# Changing a minibinder against TsaE

Target, the gammaproteobacterial tRNA threonylcarbamoyladenosine biosynthesis protein TsaE: MKSILVNDEEQMYQFAKEYAQQLKPGQIIYLYGDLGAGKTTFVKGILKALGYTGNVKSPTYTLVESYEFDKFDIYHFDLYRLADPEELEWIGARDYFNQKDICFIEWPEKGKGFLPLNTTKVHIKYLAQGRQVDFY

Starting binder, 93 residues: QLVNPFEGAGSGIYLFEFPSGMRVYVRLPASKAKLKEKRAQELKKRLVEYMQELAENKDDFEKAAELLKKIAEVAKELSEEIGALVRVLVRFN

Here is the predicted structure of the unmutated complex.
Amino acid sequence: MKSILVNDEEQMYQFAKEYAQQLKPGQIIYLYGDLGAGKTTFVKGILKALGYTGNVKSPTYTLVESYEFDKFDIYHFDLYRLADPEELEWIGARDYFNQKDICFIEWPEKGKGFLPLNTTKVHIKYLAQGRQVDFY
Amino acid sequence: QLVNPFEGAGSGIYLFEFPSGMRVYVRLPASKAKLKEKRAQELKKRLVEYMQELAENKDDFEKAAELLKKIAEVAKELSEEIGALVRVLVRFN
């Protein structure tokens, strides 16, 4: 487990840029942290570092948002509003878990039993000032 | 009222929550630019309009059945337009 301190949004983007350089094909990243901790900001930083220039919104009313790149896609899941983990199977979310594309999953506990188990993890914690980011 | 302007949406999975407690999940498959074309945008708009009407009439069995059929027909037409399968899951509380 590695840990860093980020004091503001710009430092989160710098961390995301460094993290993006280590992304691997098919990687599944679970994102932990309370509402507003910075999970979506981290994903925005990843996408920005990879050259995405559009707006990135929290997928609160979007369960999965797709971002297309030349060699792979990035899928951003926000499962906060998921009522029943079985819904992931019924709508076909399993198709996003492949050996090429990369998934960032916020609130992975909401999908327990229907998400991949071999994952890397990023946990963003509030501090009095800034955030602590644990990644493993 | 309808929360999300779905008309301009790209590929992904979208959740619509209605005051009635009805939930609708829509999976738009990867289609590159086809989801942005005028016909696809019109079909997405119609899909949402039927969902809203269904939420308002869910207790009228005959009306709800008719609207579910219309939703299925629009989803099929959108699938044909973009060349990939659109999935719609309707859940009632």

The binder's first strand pairs with the backbone of target Y61, L63 and V64. The site also includes hydrophobic target residues W90, I91 and Y96, alongside the target's charged R81, E87 and D95.

Every structure and binding outcome here comes from computation, with nothing measured. Each step changes the incumbent, the best design so far. Residues belong to the binder unless marked as the target's.

## Step 1: G12W + Y14D + L15M + R23W

Q: What happens when three consecutive first-strand residues change along with a second-strand arginine?

A: The design ranks far lower and is dropped. In the incumbent, Y14 rests against target T62, while L15 and R23 engage target R81. The variant cannot be placed reliably, so no single change can be blamed.

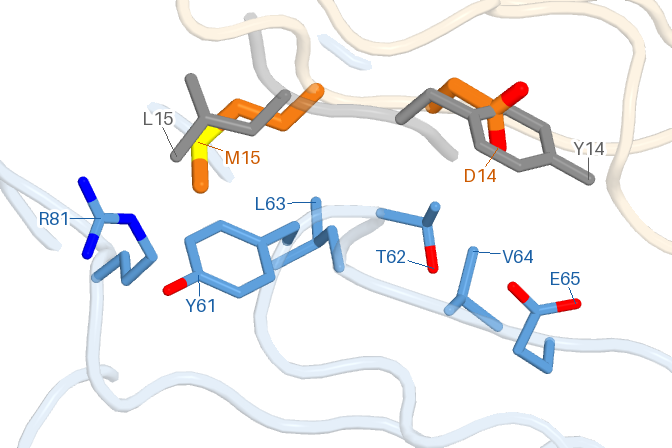
Y14D and L15M, with old side chains gray and new ones orange, beside target Y61, T62, L63 and R81 in blue. Throughout, dashed lines are the polar contacts of just the one model drawn; some don't hold up in repeat predictions, and the text doesn't count them.

## Step 2: L15V + R87K

Q: How do two conservative strand changes fare?

A: Predicted affinity is lower, and the start stays. L15 lies against target R81, and R87 against target I91. Shorter side chains might reach these partners less well, but the variant's binding position is uncertain.

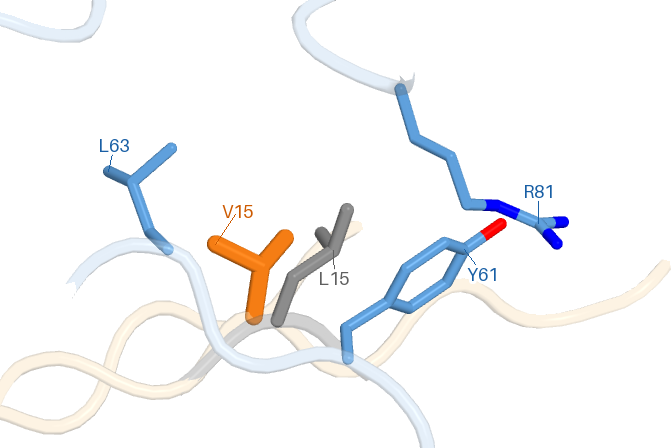
L15V near target Y61, L63 and R81.

## Step 3: G12V + R23M + R27H + A30Q

Q: What if two second-strand arginines are replaced while two small residues grow?

A: By the model, binding is far less likely. R23 normally hydrogen-bonds to the backbone of target R81, and R27 forms a salt bridge with target D95. Losing these may matter, though no dependable complex emerges to show it.

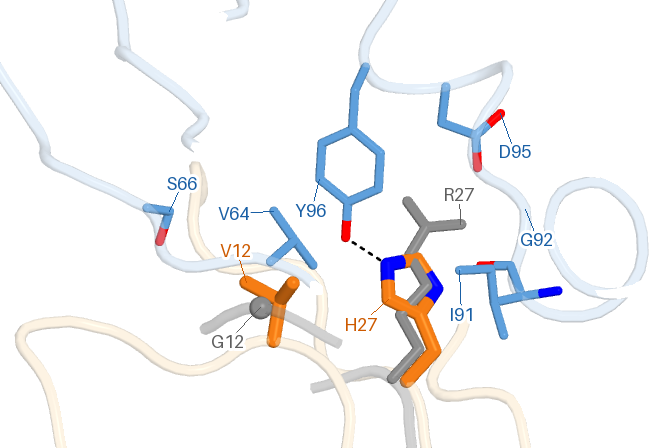
R27H and G12V near target V64, S66, I91 and D95.

## Step 4: S11F + I13F + Y25W + L89F

Q: What do larger, aromatic side chains do across the sheet and an adjoining loop?

A: They are predicted to be very harmful. S11 hydrogen-bonds to target S66, while I13, Y25 and L89 together cover target L63, W90 and I91. Crowding is plausible, but the variant has no trustworthy placement.

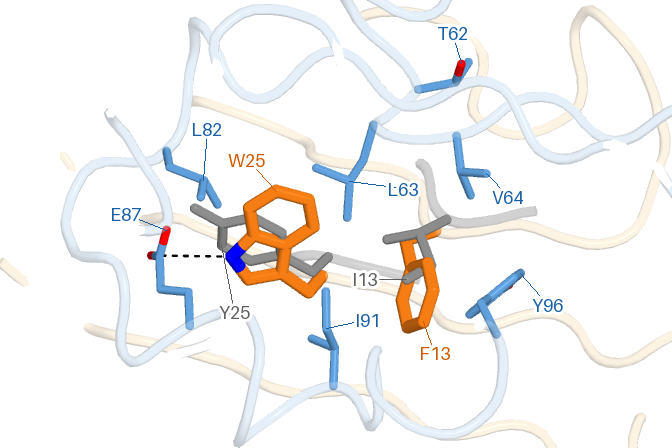
I13F and Y25W near target L63, V64, E87 and I91.

## Step 5: A30T + F61E

Q: What comes of threonine in a loop and glutamate in the second helix?

A: The design ranks higher and becomes the incumbent. Neither position touches the target consistently, before or after. Elsewhere, F6 and F16 now meet target Y61, and R27 gains a hydrogen bond to the backbone of target I91. The effect appears indirect and cannot be assigned to either change.

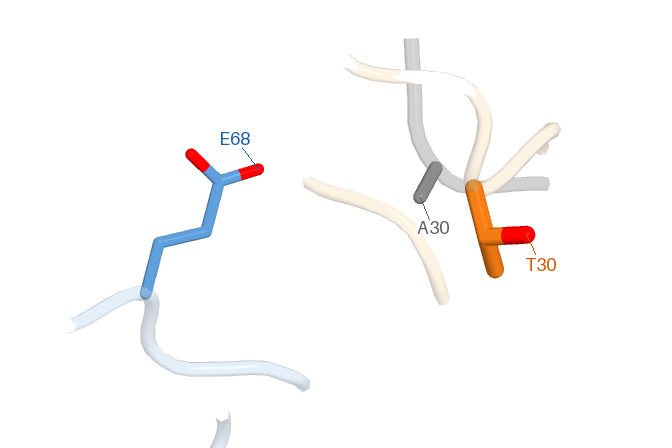
A30T with target E68.

## Step 6: E17I + Y25F

Q: How does the sheet respond to losing a carboxylate and a hydroxyl?

A: Predicted affinity is lower, so the pair is discarded. I17 gives up the salt bridge to target R81, and F25 keeps its packing but cannot hydrogen-bond to target E87. R87 gains a salt bridge to target D95, yet F6, F16 and A55 leave target Y61. Either the local or the distant losses could be responsible.

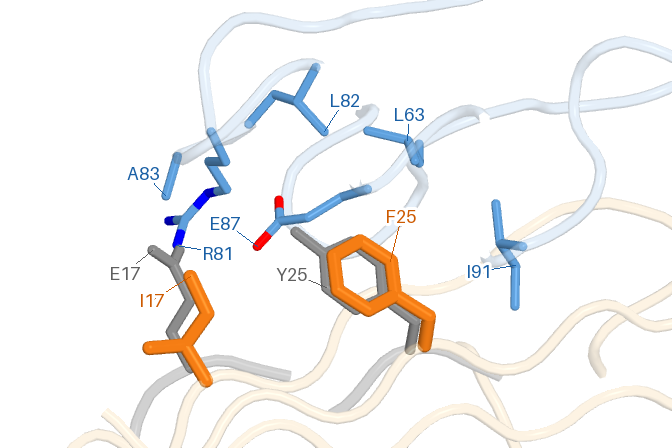
Y25F and E17I near target L63, R81, E87 and I91.

## Step 7: F6L + R27Q + L89I + R91E

Q: What if one strand arginine turns neutral and another acidic, alongside two hydrophobic swaps?

A: This variant ranks far lower. L6 and I89 keep their partners. Q27 hydrogen-bonds to target Y96 but loses arginine's bonds to the target backbone and its salt bridge to target D95, which R87 takes up. E91 replaces attraction to target E87 with a nearby like charge, making the arginine replacements the likelier causes.

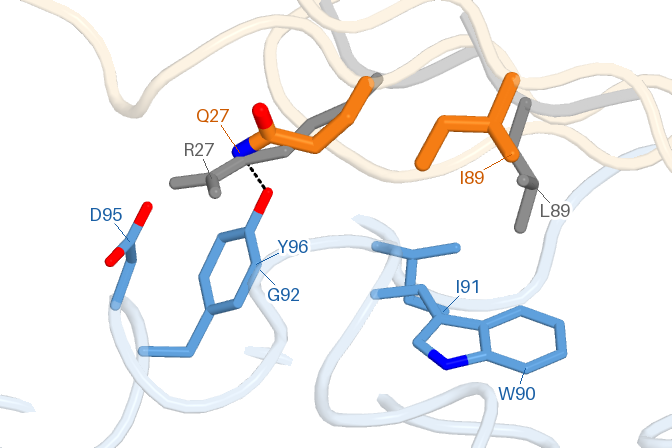
R27Q and L89I near target W90, I91, D95 and Y96.

## Step 8: K32R + M51L

Q: Do conservative changes in a loop and the first helix matter?

A: Together they are predicted to be harmful. K32 lies along target E68 and pairs with target D73, whereas R32 only grazes the former, suggesting that positive charge alone is insufficient. Position 51 stays off the interface, while P5 and F6 lose contact with target Y61.

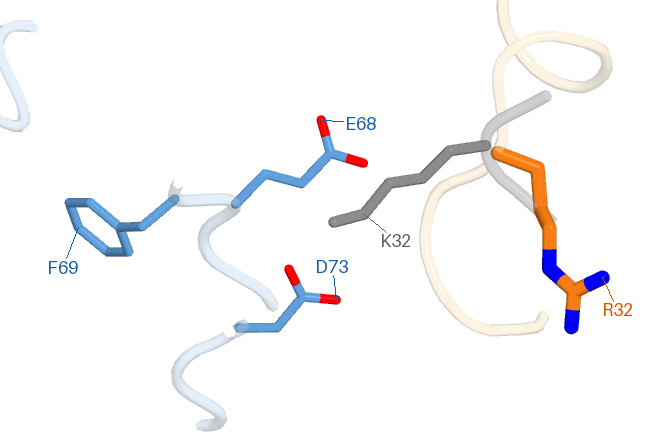
K32R near target E68, F69 and D73.

## Step 9: R23I + V88L

Q: What follows from isoleucine in the second strand and leucine in the third?

A: Predicted affinity is much lower. In the incumbent, R23 bonds to the backbone of target R81 and forms a salt bridge with target E87. I23 can do neither and merely brushes target A83, which probably explains much of the drop. L88 adds only faint contact with target I91.

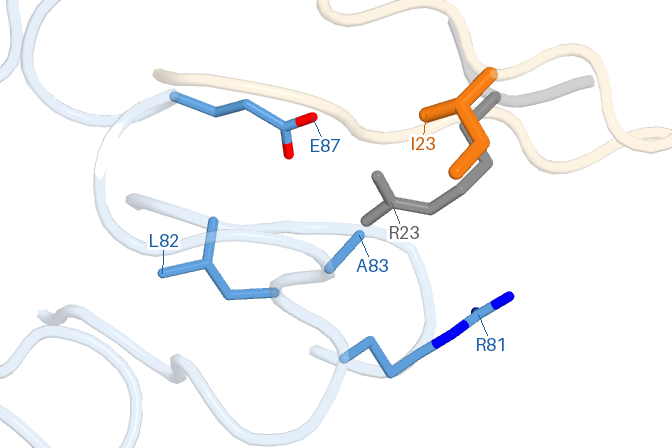
R23I near target R81, A83 and E87.

## Step 10: F6Y + L15E

Q: What if a loop ring gains a hydroxyl and the first strand gains an acid?

A: The model finds binding far less likely and settles on no clear arrangement. F6 ordinarily sits against target Y61, and L15 against target R81. Glutamate could in principle pair with that arginine, but the position may depend on leucine's nonpolar shape.

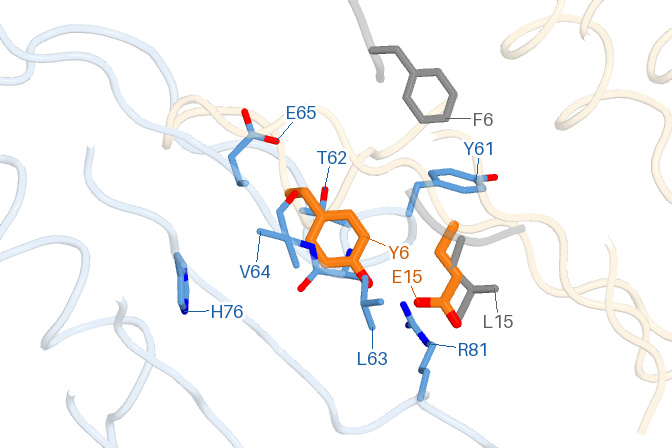
F6Y and L15E, overlaid on the incumbent's pose, near target Y61 and R81.

## Step 11: I13N + R27A + A55F + R87Q

Q: How does a change in each strand, plus a bulkier first-helix residue, turn out?

A: It ranks far below the incumbent, without a credible complex. N13 would bring a polar amide to target L63, V64 and I91, and A27 cannot form arginine's side-chain bonds. Both are plausible costs, but neither is isolated.

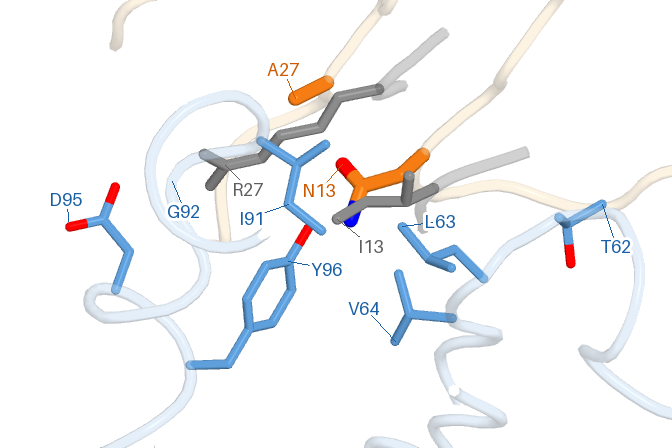
I13N and R27A near target L63, V64, I91 and D95.

## Step 12: E7Q + Y14H + L15F + Y25Q

Q: What happens when two strand tyrosines, a leucine and a loop glutamate are exchanged?

A: The combination is predicted to be very harmful. Y14 normally contacts target Y61 and T62, and Y25 covers target L63 and I91. Smaller polar replacements may weaken that packing, although the new contacts cannot be modelled with confidence.

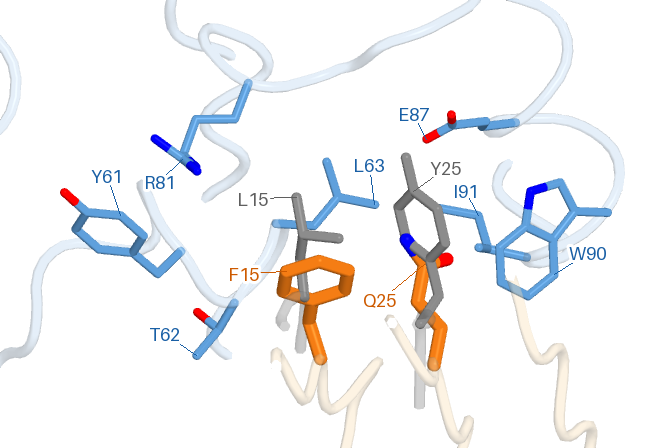
Y25Q and L15F near target L63, R81, E87 and I91.

## Step 13: Y25F + S31A + V48G + F92L

Q: What does Y25F do alongside two loop changes and a first-helix glycine?

A: Predicted affinity is higher, and all four are carried forward. F25 loses the hydrogen bond to target E87 but still rests on it and on target I91, and now reaches target W90. The other three have no lasting target contact, and R87 stops packing against target I91. Since Y25F also appears in the lower-ranked step 6, its value may depend on its companions.

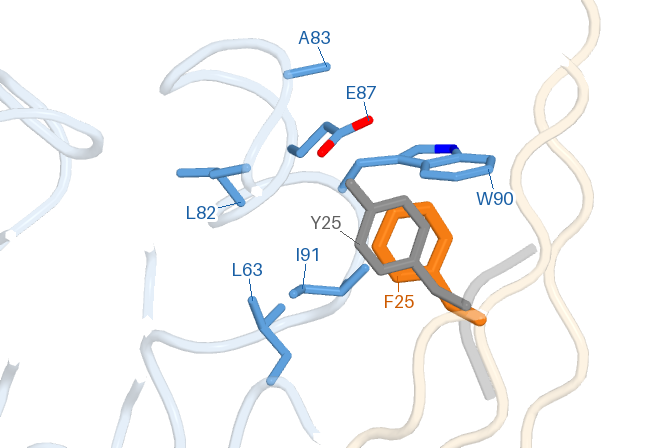
Y25F near target L63, E87, W90 and I91.

## Step 14: E17I + L35W

Q: How does E17I fare with a loop tryptophan?

A: The pair is predicted to be helpful and joins the incumbent. I17 trades the salt bridge for packing against target R81, which it hardly reaches in step 6. W35 makes no stable target contact; R23 gains packing with target E87, and Y14 leaves target T62. The salt bridge seems dispensable here, though neither change earns the credit alone.

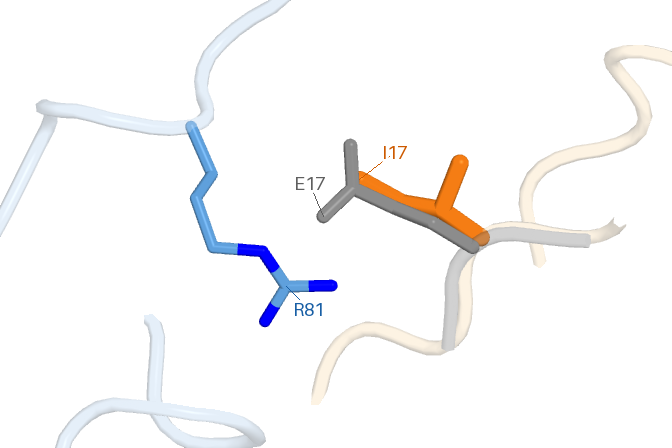
E17I beside target R81.

## Step 15: I13L + K32M

Q: What if a first-strand isoleucine becomes its isomer and a loop lysine turns neutral?

A: Binding is much less likely, by the model. L13 preserves strand pairing but loses target Y96, and M32 touches target E68 without the salt bridge to target D73. F25 and L89 also leave target W90, and S11 loses a hydrogen bond to target S66. Modest changes apparently loosen a wide area.

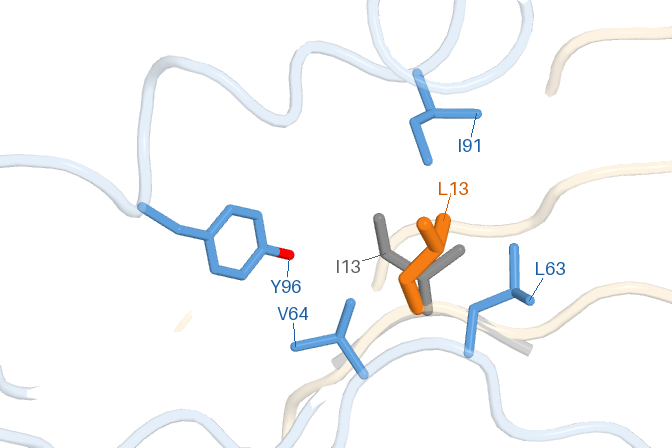
I13L near target L63, V64, I91 and Y96.

## Step 16: G8E + F25E

Q: What do glutamates do in an early loop and the second strand?

A: The design ranks far lower and finds no convincing fit. F25 sits among target L63, E87, W90 and I91. Glutamate there would remove the ring and put an acid beside another, a likely penalty, though G8E may contribute.

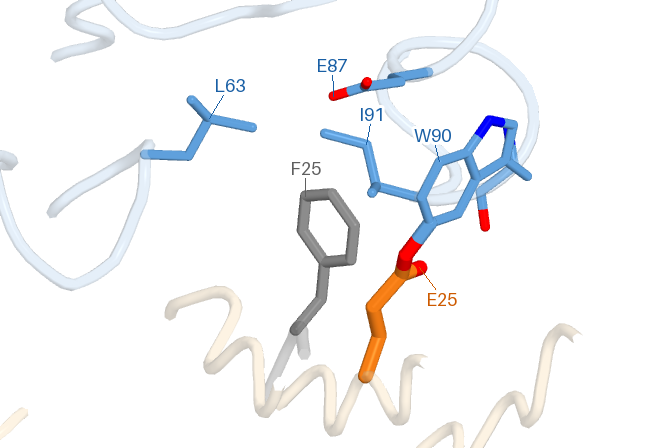
F25E near target L63, E87, W90 and I91.

## Step 17: S11T + I13E + Y14R + R91A

Q: What comes of two first-strand charges, a loop threonine and a third-strand alanine?

A: Predicted affinity is far lower, and the bound arrangement is unresolved. E13 would put charge into the hydrophobic patch that I13 fills, while A91 cannot keep the salt bridges to target D84 and E87. Either could be costly.

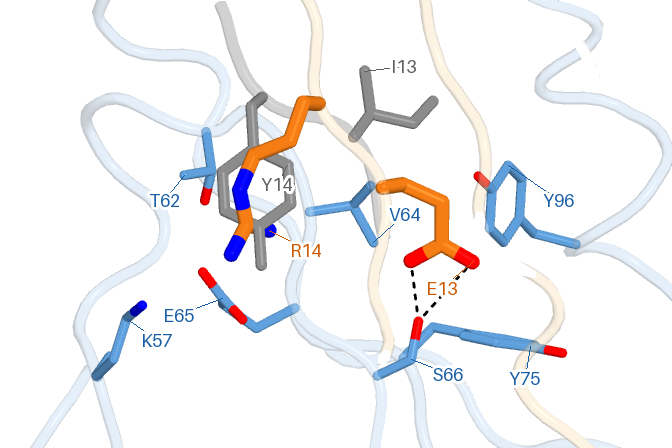
I13E and Y14R near target T62, V64, E65 and Y96.

## The resulting design

The best design comes from step 14 and carries E17I + Y25F + A30T + S31A + L35W + V48G + F61E + F92L. It ranks far higher than the start, with a confidently predicted interface.

Its sequence: QLVNPFEGAGSGIYLFIFPSGMRVFVRLPTAKAKWKEKRAQELKKRLGEYMQELAENKDDEEKAAELLKKIAEVAKELSEEIGALVRVLVRLN

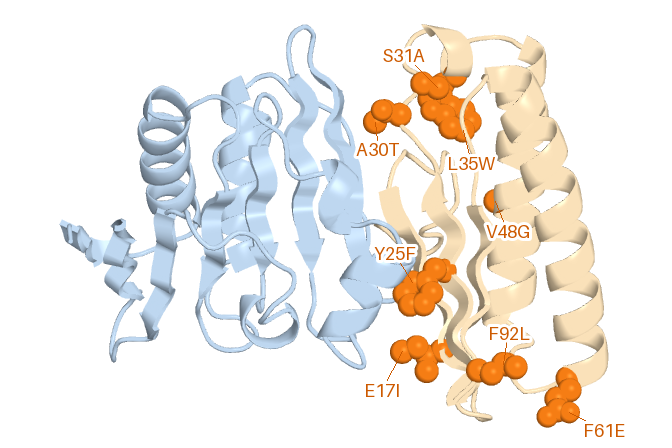
The final complex, with the target pale blue, the binder pale orange and side chains that differ from the start as orange spheres.

## What this target wants

The predictions favor a binder strand paired with target Y61, L63 and V64, with isoleucine at 13 filling the hydrophobic patch and leucine at 15 against target R81. P5, F6, Y14, F16 and A55 gather around target Y61. F25 and L89 supply nonpolar cover for target W90 and I91.

Around that core, they favor positive side chains: R23 for target E87 and the target's R81 backbone, R27 for target D95 and nearby backbone, R91 for target D84 and E87, and K32 for target D73. The acid at 17 and the hydroxyl at 25 can go in some combinations.

Because every change comes in a group, the cautions are inferences. The predictions favor avoiding polar or charged replacements at 13, 15 and 25, several bulkier aromatics across the sheet at once, and the loss of K32 or the arginines at 23, 27 and 91.